Interviewer: A histidine on a target loop meets three side chains of our starting 64-residue minibinder. The target is a bacterial desulfoferrodoxin ferrous iron-binding domain-containing protein.

Target sequence: MTSESTLFCQVNTLATGPADTAKKHVPVISVPDVVKAGQPFTVIIKVGEVPHGMENGHFIQFVDLYCGHIYISRVDFTAELSKPEVSMSIVLHHAGKRPLRVFSRCNLHGIWEGTKEVNVTK

Starting binder: MIDLSKFKDLKIFEEKIYEVDGKKYKAILYPNNAPEDSPILEKEEGAYIVIRNGKKYLLELEEV

Backbone model:
Amino acid sequence: MTSESTLFCQVNTLATGPADTAKKHVPVISVPDVVKAGQPFTVIIKVGEVPHGMENGHFIQFVDLYCGHIYISRVDFTAELSKPEVSMSIVLHHAGKRPLRVFSRCNLHGIWEGTKEVNVTK
Amino acid sequence: MIDLSKFKDLKIFEEKIYEVDGKKYKAILYPNNAPEDSPILEKEEGAYIVIRNGKKYLLELEEV
Repeated sequence: MTSESTLFCQVNTLATGPADTAKKHVPVISVPDVVKAGQPFTVIIKVGEVPHGMENGHFIQFVDLYCGHIYISRVDFTAELSKPEVSMSIVLHHAGKRPLRVFSRCNLHGIWEGTKEVNVTK
Repeated sequence: MIDLSKFKDLKIFEEKIYEVDGKKYKAILYPNNAPEDSPILEKEEGAYIVIRNGKKYLLELEEV
């Protein structure tokens, strides 16, 4: 495992980052297939497909949740005291197929993006 | 460059079509509470930070 300055100079994805590193860092997003505009629903975020450790000196610092360009929320994690797993309630207001985007930051391995489309109905 | 003042009547969460210089844009205005170190904001086309009454908002424009 290496701490590469390149990993902090870009947003890494399953397609662009090292595959073994991506499995632990790309956020996995779970949502209902369809939600109604204006009605709250639950988003579950786990970092990553293979759970990342939360050790002092090597841990997931936070996740940021977006829909397209729209910032929704951040959850900060504390090494030794939390797991990089989140359940939160959100509301989307505009119908259509909307891209949920989650950015995780590992203190050693940089910023990683996972995505999930949700179908928002009127 | 698009004159963002053309969109000054747009309300929060409102979706509205504007015609500017012969082109049509779908415009939506959102609150912007992103932390300063959040990775995305000012690097993506079609998204603009606007300030109203000292608060930051995100104006999303899509040519239609």

Designer: That is target His69. Every structure and binding outcome here is computed rather than measured.

Interviewer: Binder loop residue Glu15 rests against target His94. Would E15Q be predicted to bind less well than the start, our template?

Designer: No, about as well, so the template stays. Glutamine keeps that contact, which apparently needs no charge.

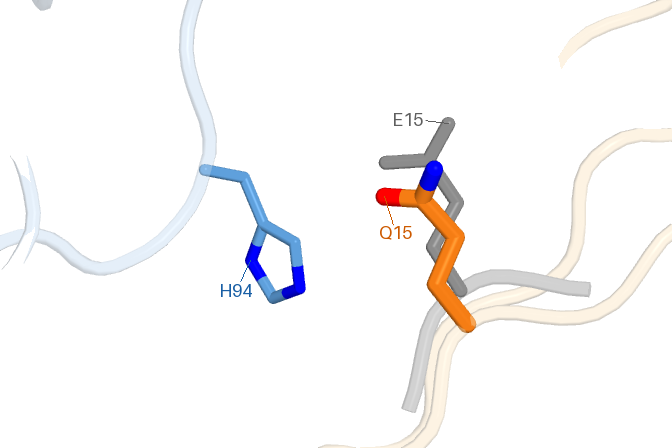
E15Q beside target His94, with the old side chain gray, the new orange and target residues blue. Dashes in these pictures mark polar contacts in a single prediction; the text goes by what most predictions agree on, which may be fewer bonds.

Interviewer: Binder loop residue Asp37 forms a salt bridge with target Arg74. Is D37E a predicted improvement?

Designer: No, a step backward, with no reliable placement of the binder. The charge is unchanged, so length may matter.

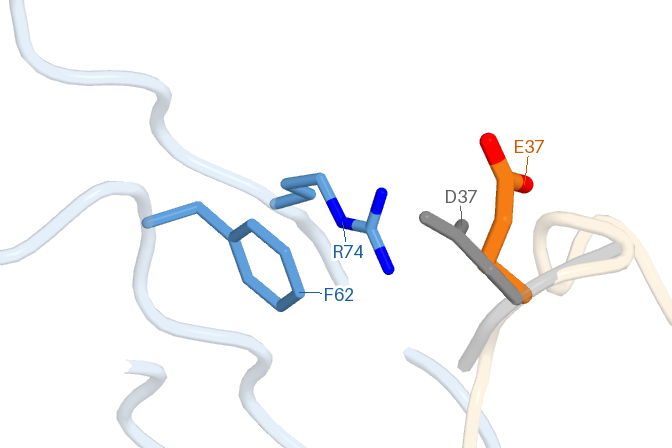
D37E with target Phe62 and Arg74.

Interviewer: Binder loop residue Leu41 has no consistent target contact. Is L41I predicted better, worse or tied?

Designer: Tied. The similarly hydrophobic isoleucine finds no lasting partner either.

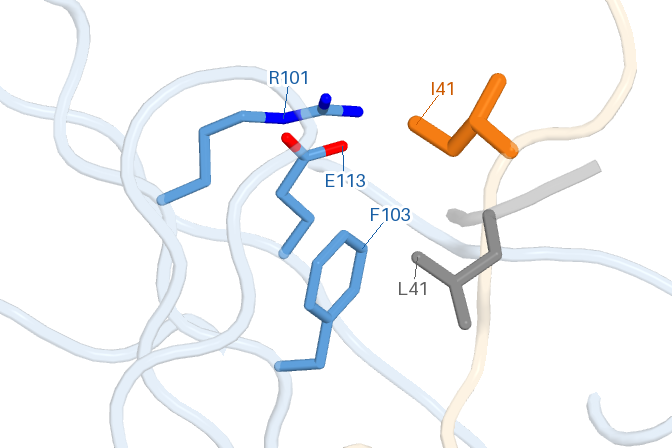
L41I near target Arg101, Phe103 and Glu113, with the old binder overlaid on the new pose.

Interviewer: Tyr30, on the binder's second strand, touches target Ile70 and His94. Is predicted binding worse or better with Y30E?

Designer: Neither. Glutamate still touches Ile70 and hydrogen-bonds to His94, while binder Glu60 bonds to target His69's backbone. Binder Phe13 and Glu15 lose their His94 contacts, perhaps cancelling the gains.

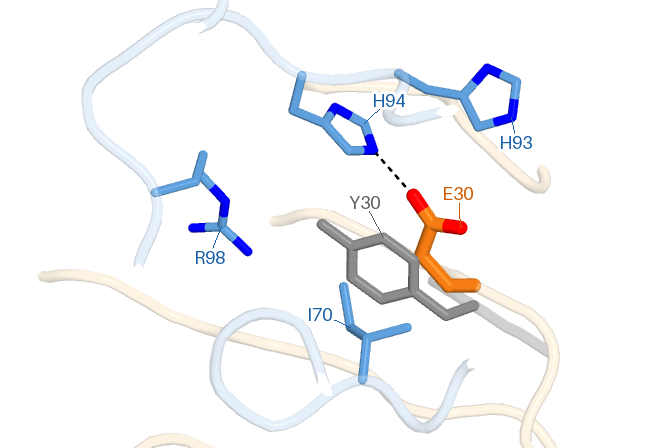
Y30E with target Ile70, His93, His94 and Arg98.

Interviewer: D37A replaces target Arg74's partner, and E60D shortens a fourth-strand residue grazing target His69 and Arg98. Would the pair be expected to bind less well?

Designer: Yes, and the pose is uncertain. Removing the salt bridge is a plausible cause, but neither edit is isolated.

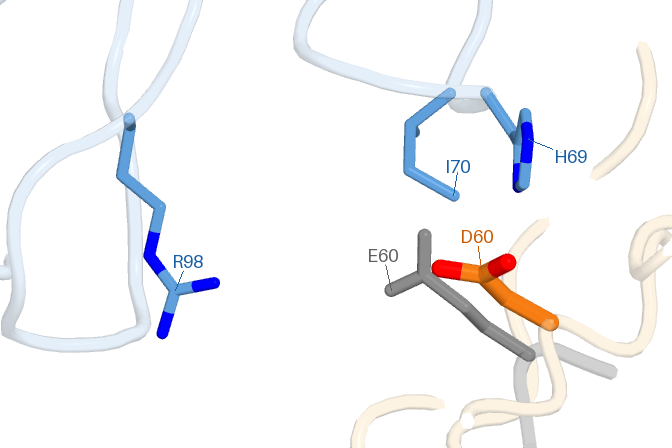
E60D with target His69, Ile70 and Arg98.

Interviewer: Binder loop residue Phe13 lies against target His93 and makes a backbone hydrogen bond to His94. Does F13Q improve the prediction?

Designer: No, roughly equal. Glutamine only brushes His93 and the bond disappears, so these contacts seem dispensable here.

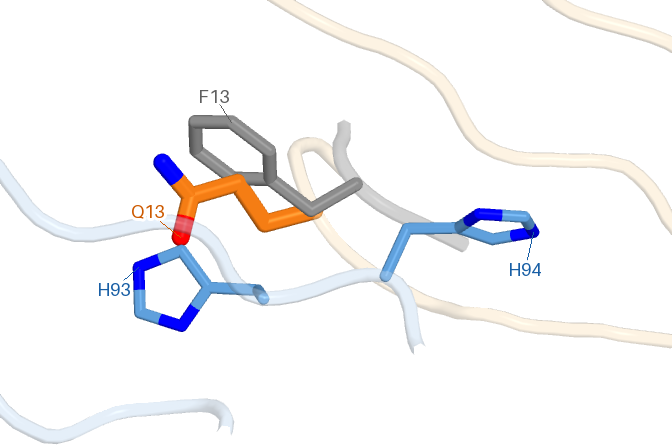
F13Q with target His93 and His94.

Interviewer: Ile28, on the binder's second strand, contacts target His94. Tag the I28P prediction: better, worse or tie.

Designer: Worse, with no dependable pose. Proline lacks a backbone amide hydrogen and may disrupt the strand.

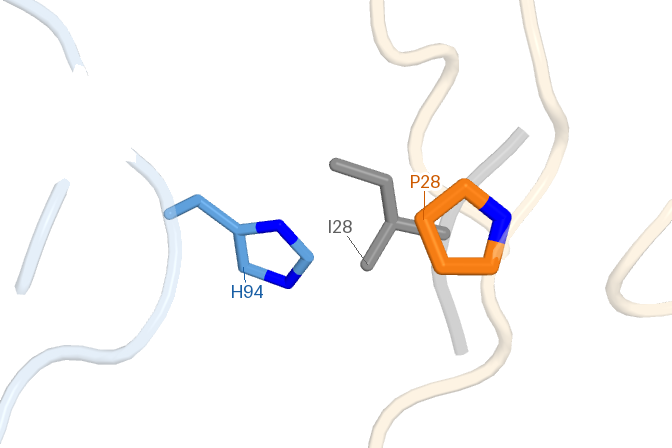
I28P beside target His94.

Interviewer: At that same His94 contact, is modelled binding worse or better with I28E?

Designer: Better, and this variant becomes the template. Glutamate keeps the contact and forms a salt bridge with target Arg98, as does binder Glu15. Charge pairing probably explains the gain, although binder Lys26 now sits near that positive arginine.

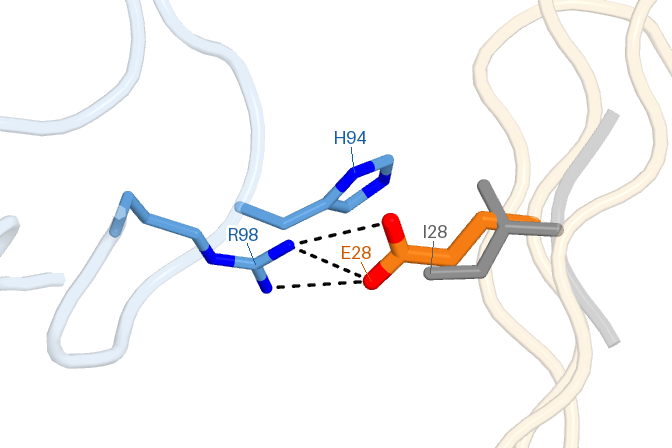
I28E with target His94 and Arg98.

Interviewer: Binder loop residue Ile40 now touches target Tyr66, Arg101 and Phe103. Would I40W be predicted to bind less well?

Designer: No, about as well. Tryptophan holds no consistent contact, suggesting that isoleucine's packing contributes little.

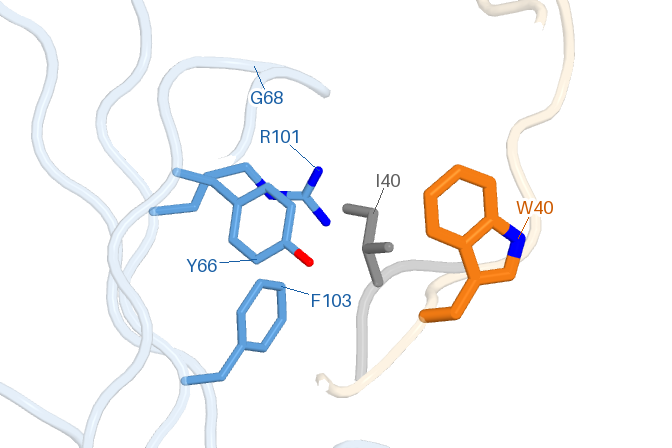
I40W with target Tyr66, Gly68, Arg101 and Phe103.

Interviewer: D37Y puts an aromatic ring where aspartate pairs with target Arg74. Is that a predicted improvement?

Designer: No, a step backward, and the binder cannot be placed reliably. With glutamate also faring worse, the position seems to prefer a short acid.

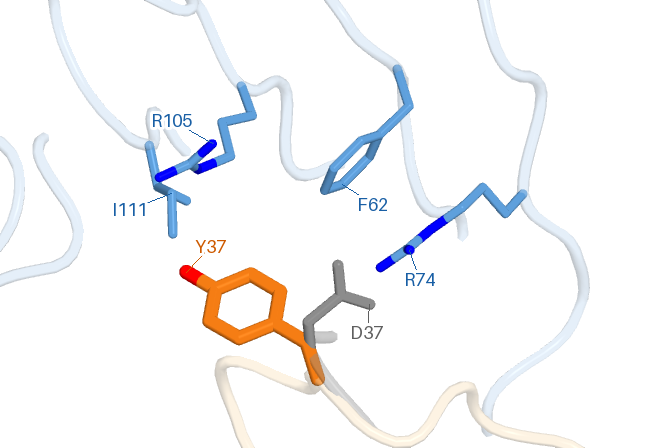
D37Y with target Phe62, Arg74, Arg105 and Ile111.

Interviewer: Binder loop residue Ser38 hydrogen-bonds to target Asp64 and Tyr66. Is S38P predicted better, worse or tied?

Designer: Worse. Proline merely grazes Tyr66, and binder Asp37 loses its bridge to target Arg74. Serine's hydroxyl probably helps seat this loop.

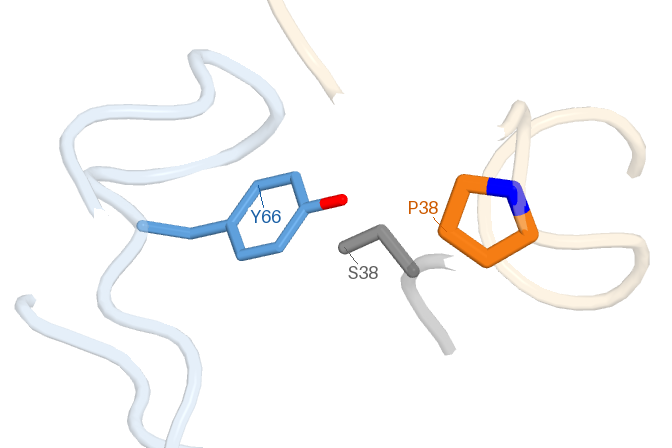
S38P near target Tyr66, with the old binder overlaid on the new pose.

Interviewer: Binder Glu15 touches target His94 and pairs with Arg98. Is computed binding worse or better with E15P?

Designer: Neither. Proline makes no lasting contact, and binder Phe13 loses both target histidines. Possibly in compensation, binder Glu28 hydrogen-bonds to His94 and binder Lys26 no longer sits near Arg98.

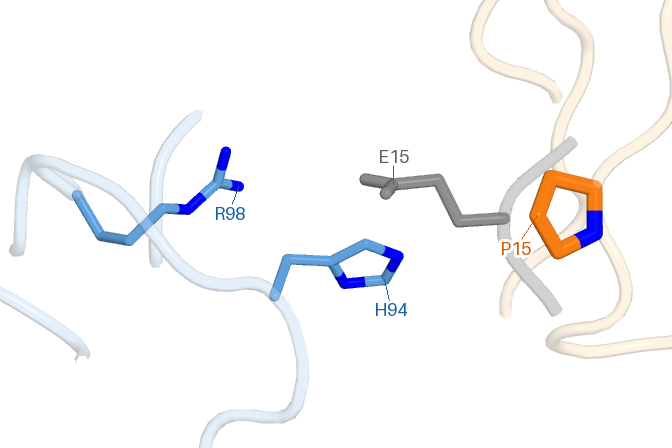
E15P with target His94 and Arg98.

Interviewer: Binder loop residue Pro35 nestles against target Tyr71 and Arg74. Would P35L be expected to bind less well?

Designer: Yes, less well. Leucine keeps only Arg74. Proline's rigid ring likely shapes the loop and fits the tyrosine better.

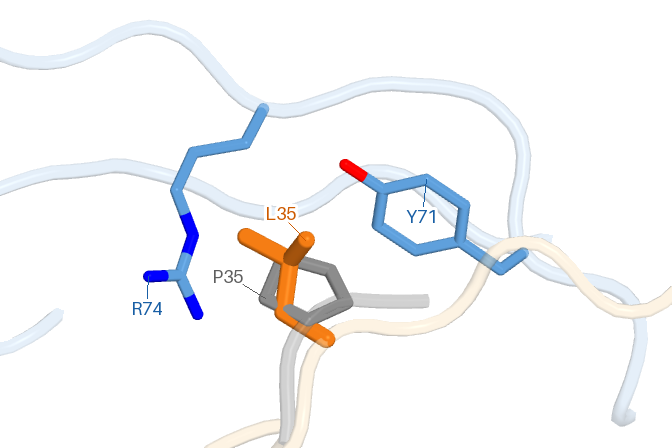
P35L with target Tyr71 and Arg74.

Interviewer: F13Y alters the contact with target His93 and His94, while A47L enlarges a third-strand residue against target His69. Is the pair a predicted improvement?

Designer: No, a step backward. Both positions keep their contacts, but binder Glu15 loses target His94 and Arg98, and binder Lys26 leaves that arginine's vicinity. This variant alone cannot assign blame.

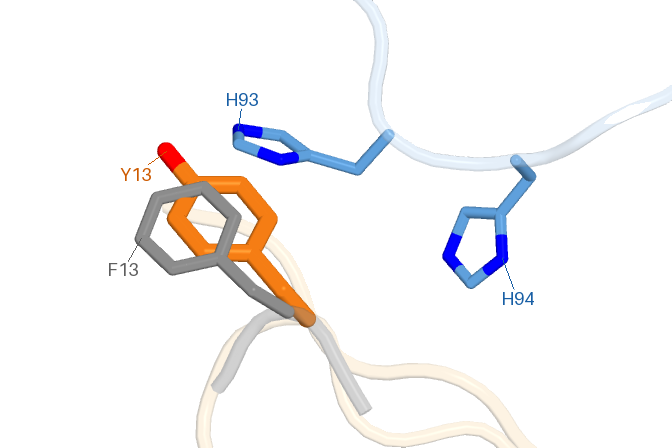
F13Y with target His93 and His94.

Interviewer: Tag the prediction for A47L alone, where alanine meets target His69: better, worse or tie.

Designer: Worse. Leucine still touches His69 and the same losses recur, so this edit suffices for a setback. Its bulk may shift how the binder sits.

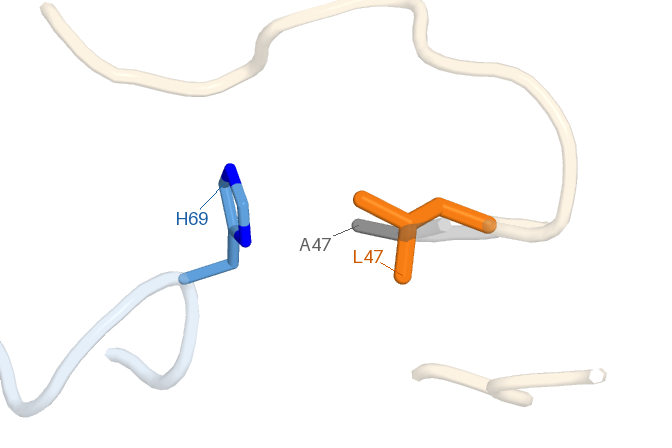
A47L beside target His69.

Interviewer: On this template, with binder Glu15 contacting target His94 and Arg98, is predicted binding worse or better with E15Q?

Designer: Better, and it joins the template. Glutamine keeps His94 but gives up the salt bridge. Binder Glu60 gains a hydrogen bond to target His69's backbone, while binder Tyr30 leaves His94. This edit tied earlier, so perhaps a second acid becomes a burden once binder Glu28 serves Arg98. Proline also removes the charge, but sacrifices His94, which could explain its tie.

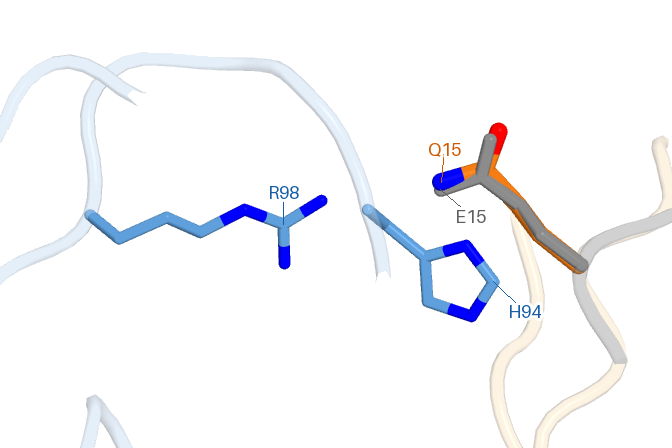
E15Q with target His94 and Arg98.

Interviewer: Binder Tyr30 touches target Ile70. Binder loop residue Glu44 contacts and hydrogen-bonds to target His69, and pairs with Arg101. Would Y30R with E44S be predicted to bind less well?

Designer: Yes, far less well. Arginine still touches Ile70 and serine His69, but the hydrogen bond and salt bridge vanish, as do the contacts of binder Phe13 and Gln15. A more positive binder may suit this arginine-rich surface poorly, though either edit could be responsible.

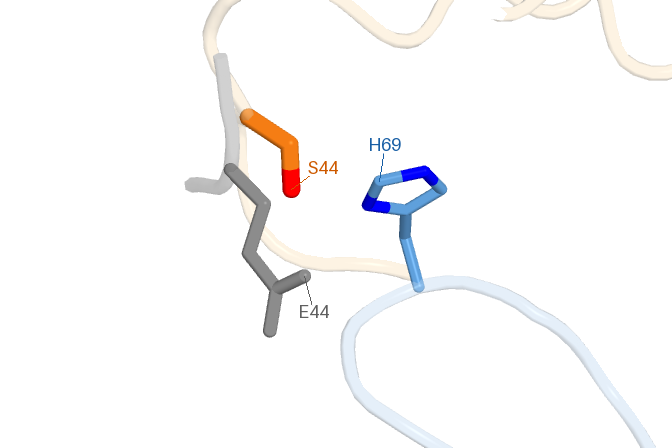
E44S near target His69, with the old binder overlaid on the new pose.

Interviewer: Binder Phe13 meets target His93 and His94, and binder Ile40 now touches only target Tyr66. Does F13P with I40K improve the prediction?

Designer: Yes, greatly, and both enter the template. Proline preserves the packing and backbone bond, while lysine has no regular partner. Binder Tyr30 gains target His93, binder Asp37 gains target Phe62, and binder Pro39 trades target Ile111 for Val11. Binder Lys26 no longer crowds target Arg98. Proline may stiffen its loop and lysine may suit an exposed position, but the edited residues' contacts don't explain the gain, and neither earns sole credit.

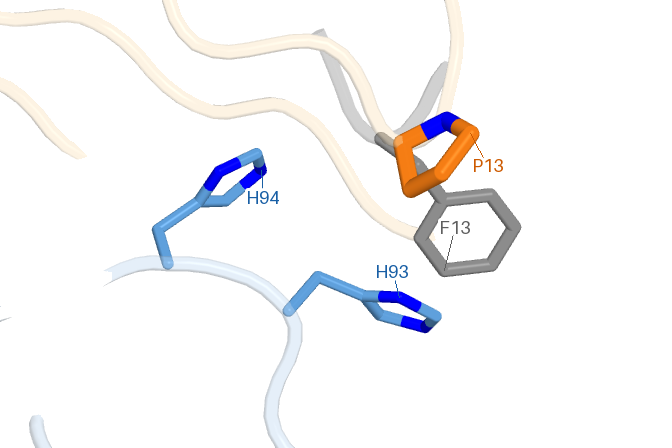
F13P with target His93 and His94.

Interviewer: Y30V changes the contact with target Ile70 and His93, and S38I replaces the serine bonded to target Asp64 and Tyr66. Is the pair predicted better, worse or tied?

Designer: Far worse, without a trustworthy pose. Losing serine's hydroxyl would fit the S38P result, but valine may contribute too.

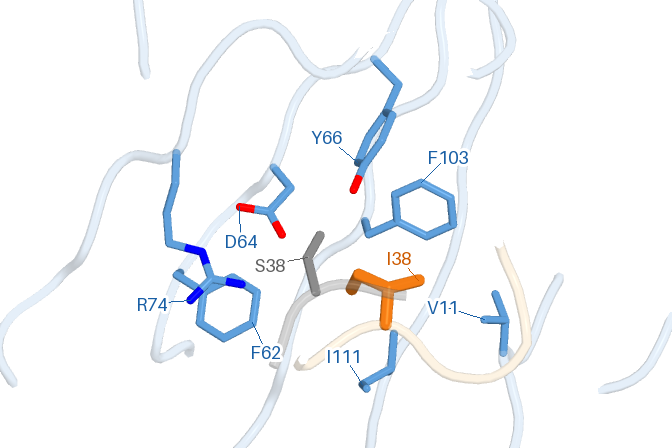
S38I amid target residues including Phe62, Asp64, Tyr66 and Arg74.

Interviewer: Which design is best overall?

Designer: The one carrying F13P, E15Q, I28E and I40K. It is predicted to bind far better than the start, with a confidently modelled interface.

Its sequence: MIDLSKFKDLKIPEQKIYEVDGKKYKAELYPNNAPEDSPKLEKEEGAYIVIRNGKKYLLELEEV

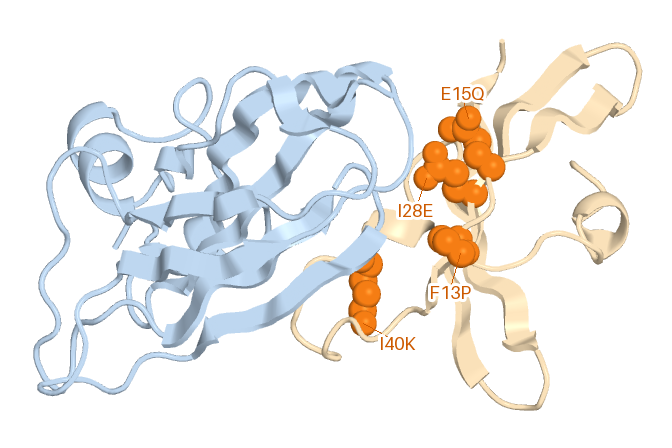
The final complex, with the target pale blue, the binder pale orange and side chains that differ from the start as orange spheres.

Interviewer: What does this target want from a binder?

Designer: The predictions favor well-placed acids facing its arginines: binder Glu28, Asp37 and Glu44 against target Arg98, Arg74 and Arg101, respectively. With Glu28 present, they prefer neutral Gln15 on the binder beside target His94. They also favor binder Pro35 against target Tyr71, and binder Ser38's hydroxyl at target Asp64 and Tyr66. Nearby, binder Pro39 and Leu41 supply hydrophobic packing on target Phe103 in the final model.

Around target His69, binder Ala47 does better small, alongside Leu58 and the hydrogen-bonding Glu60. Binder Pro13 and Lys40 are supported only as a pair. The predictions argue against proline at binder position 28 or 38, leucine at 35 or 47, and anything tried in place of the short acid at 37.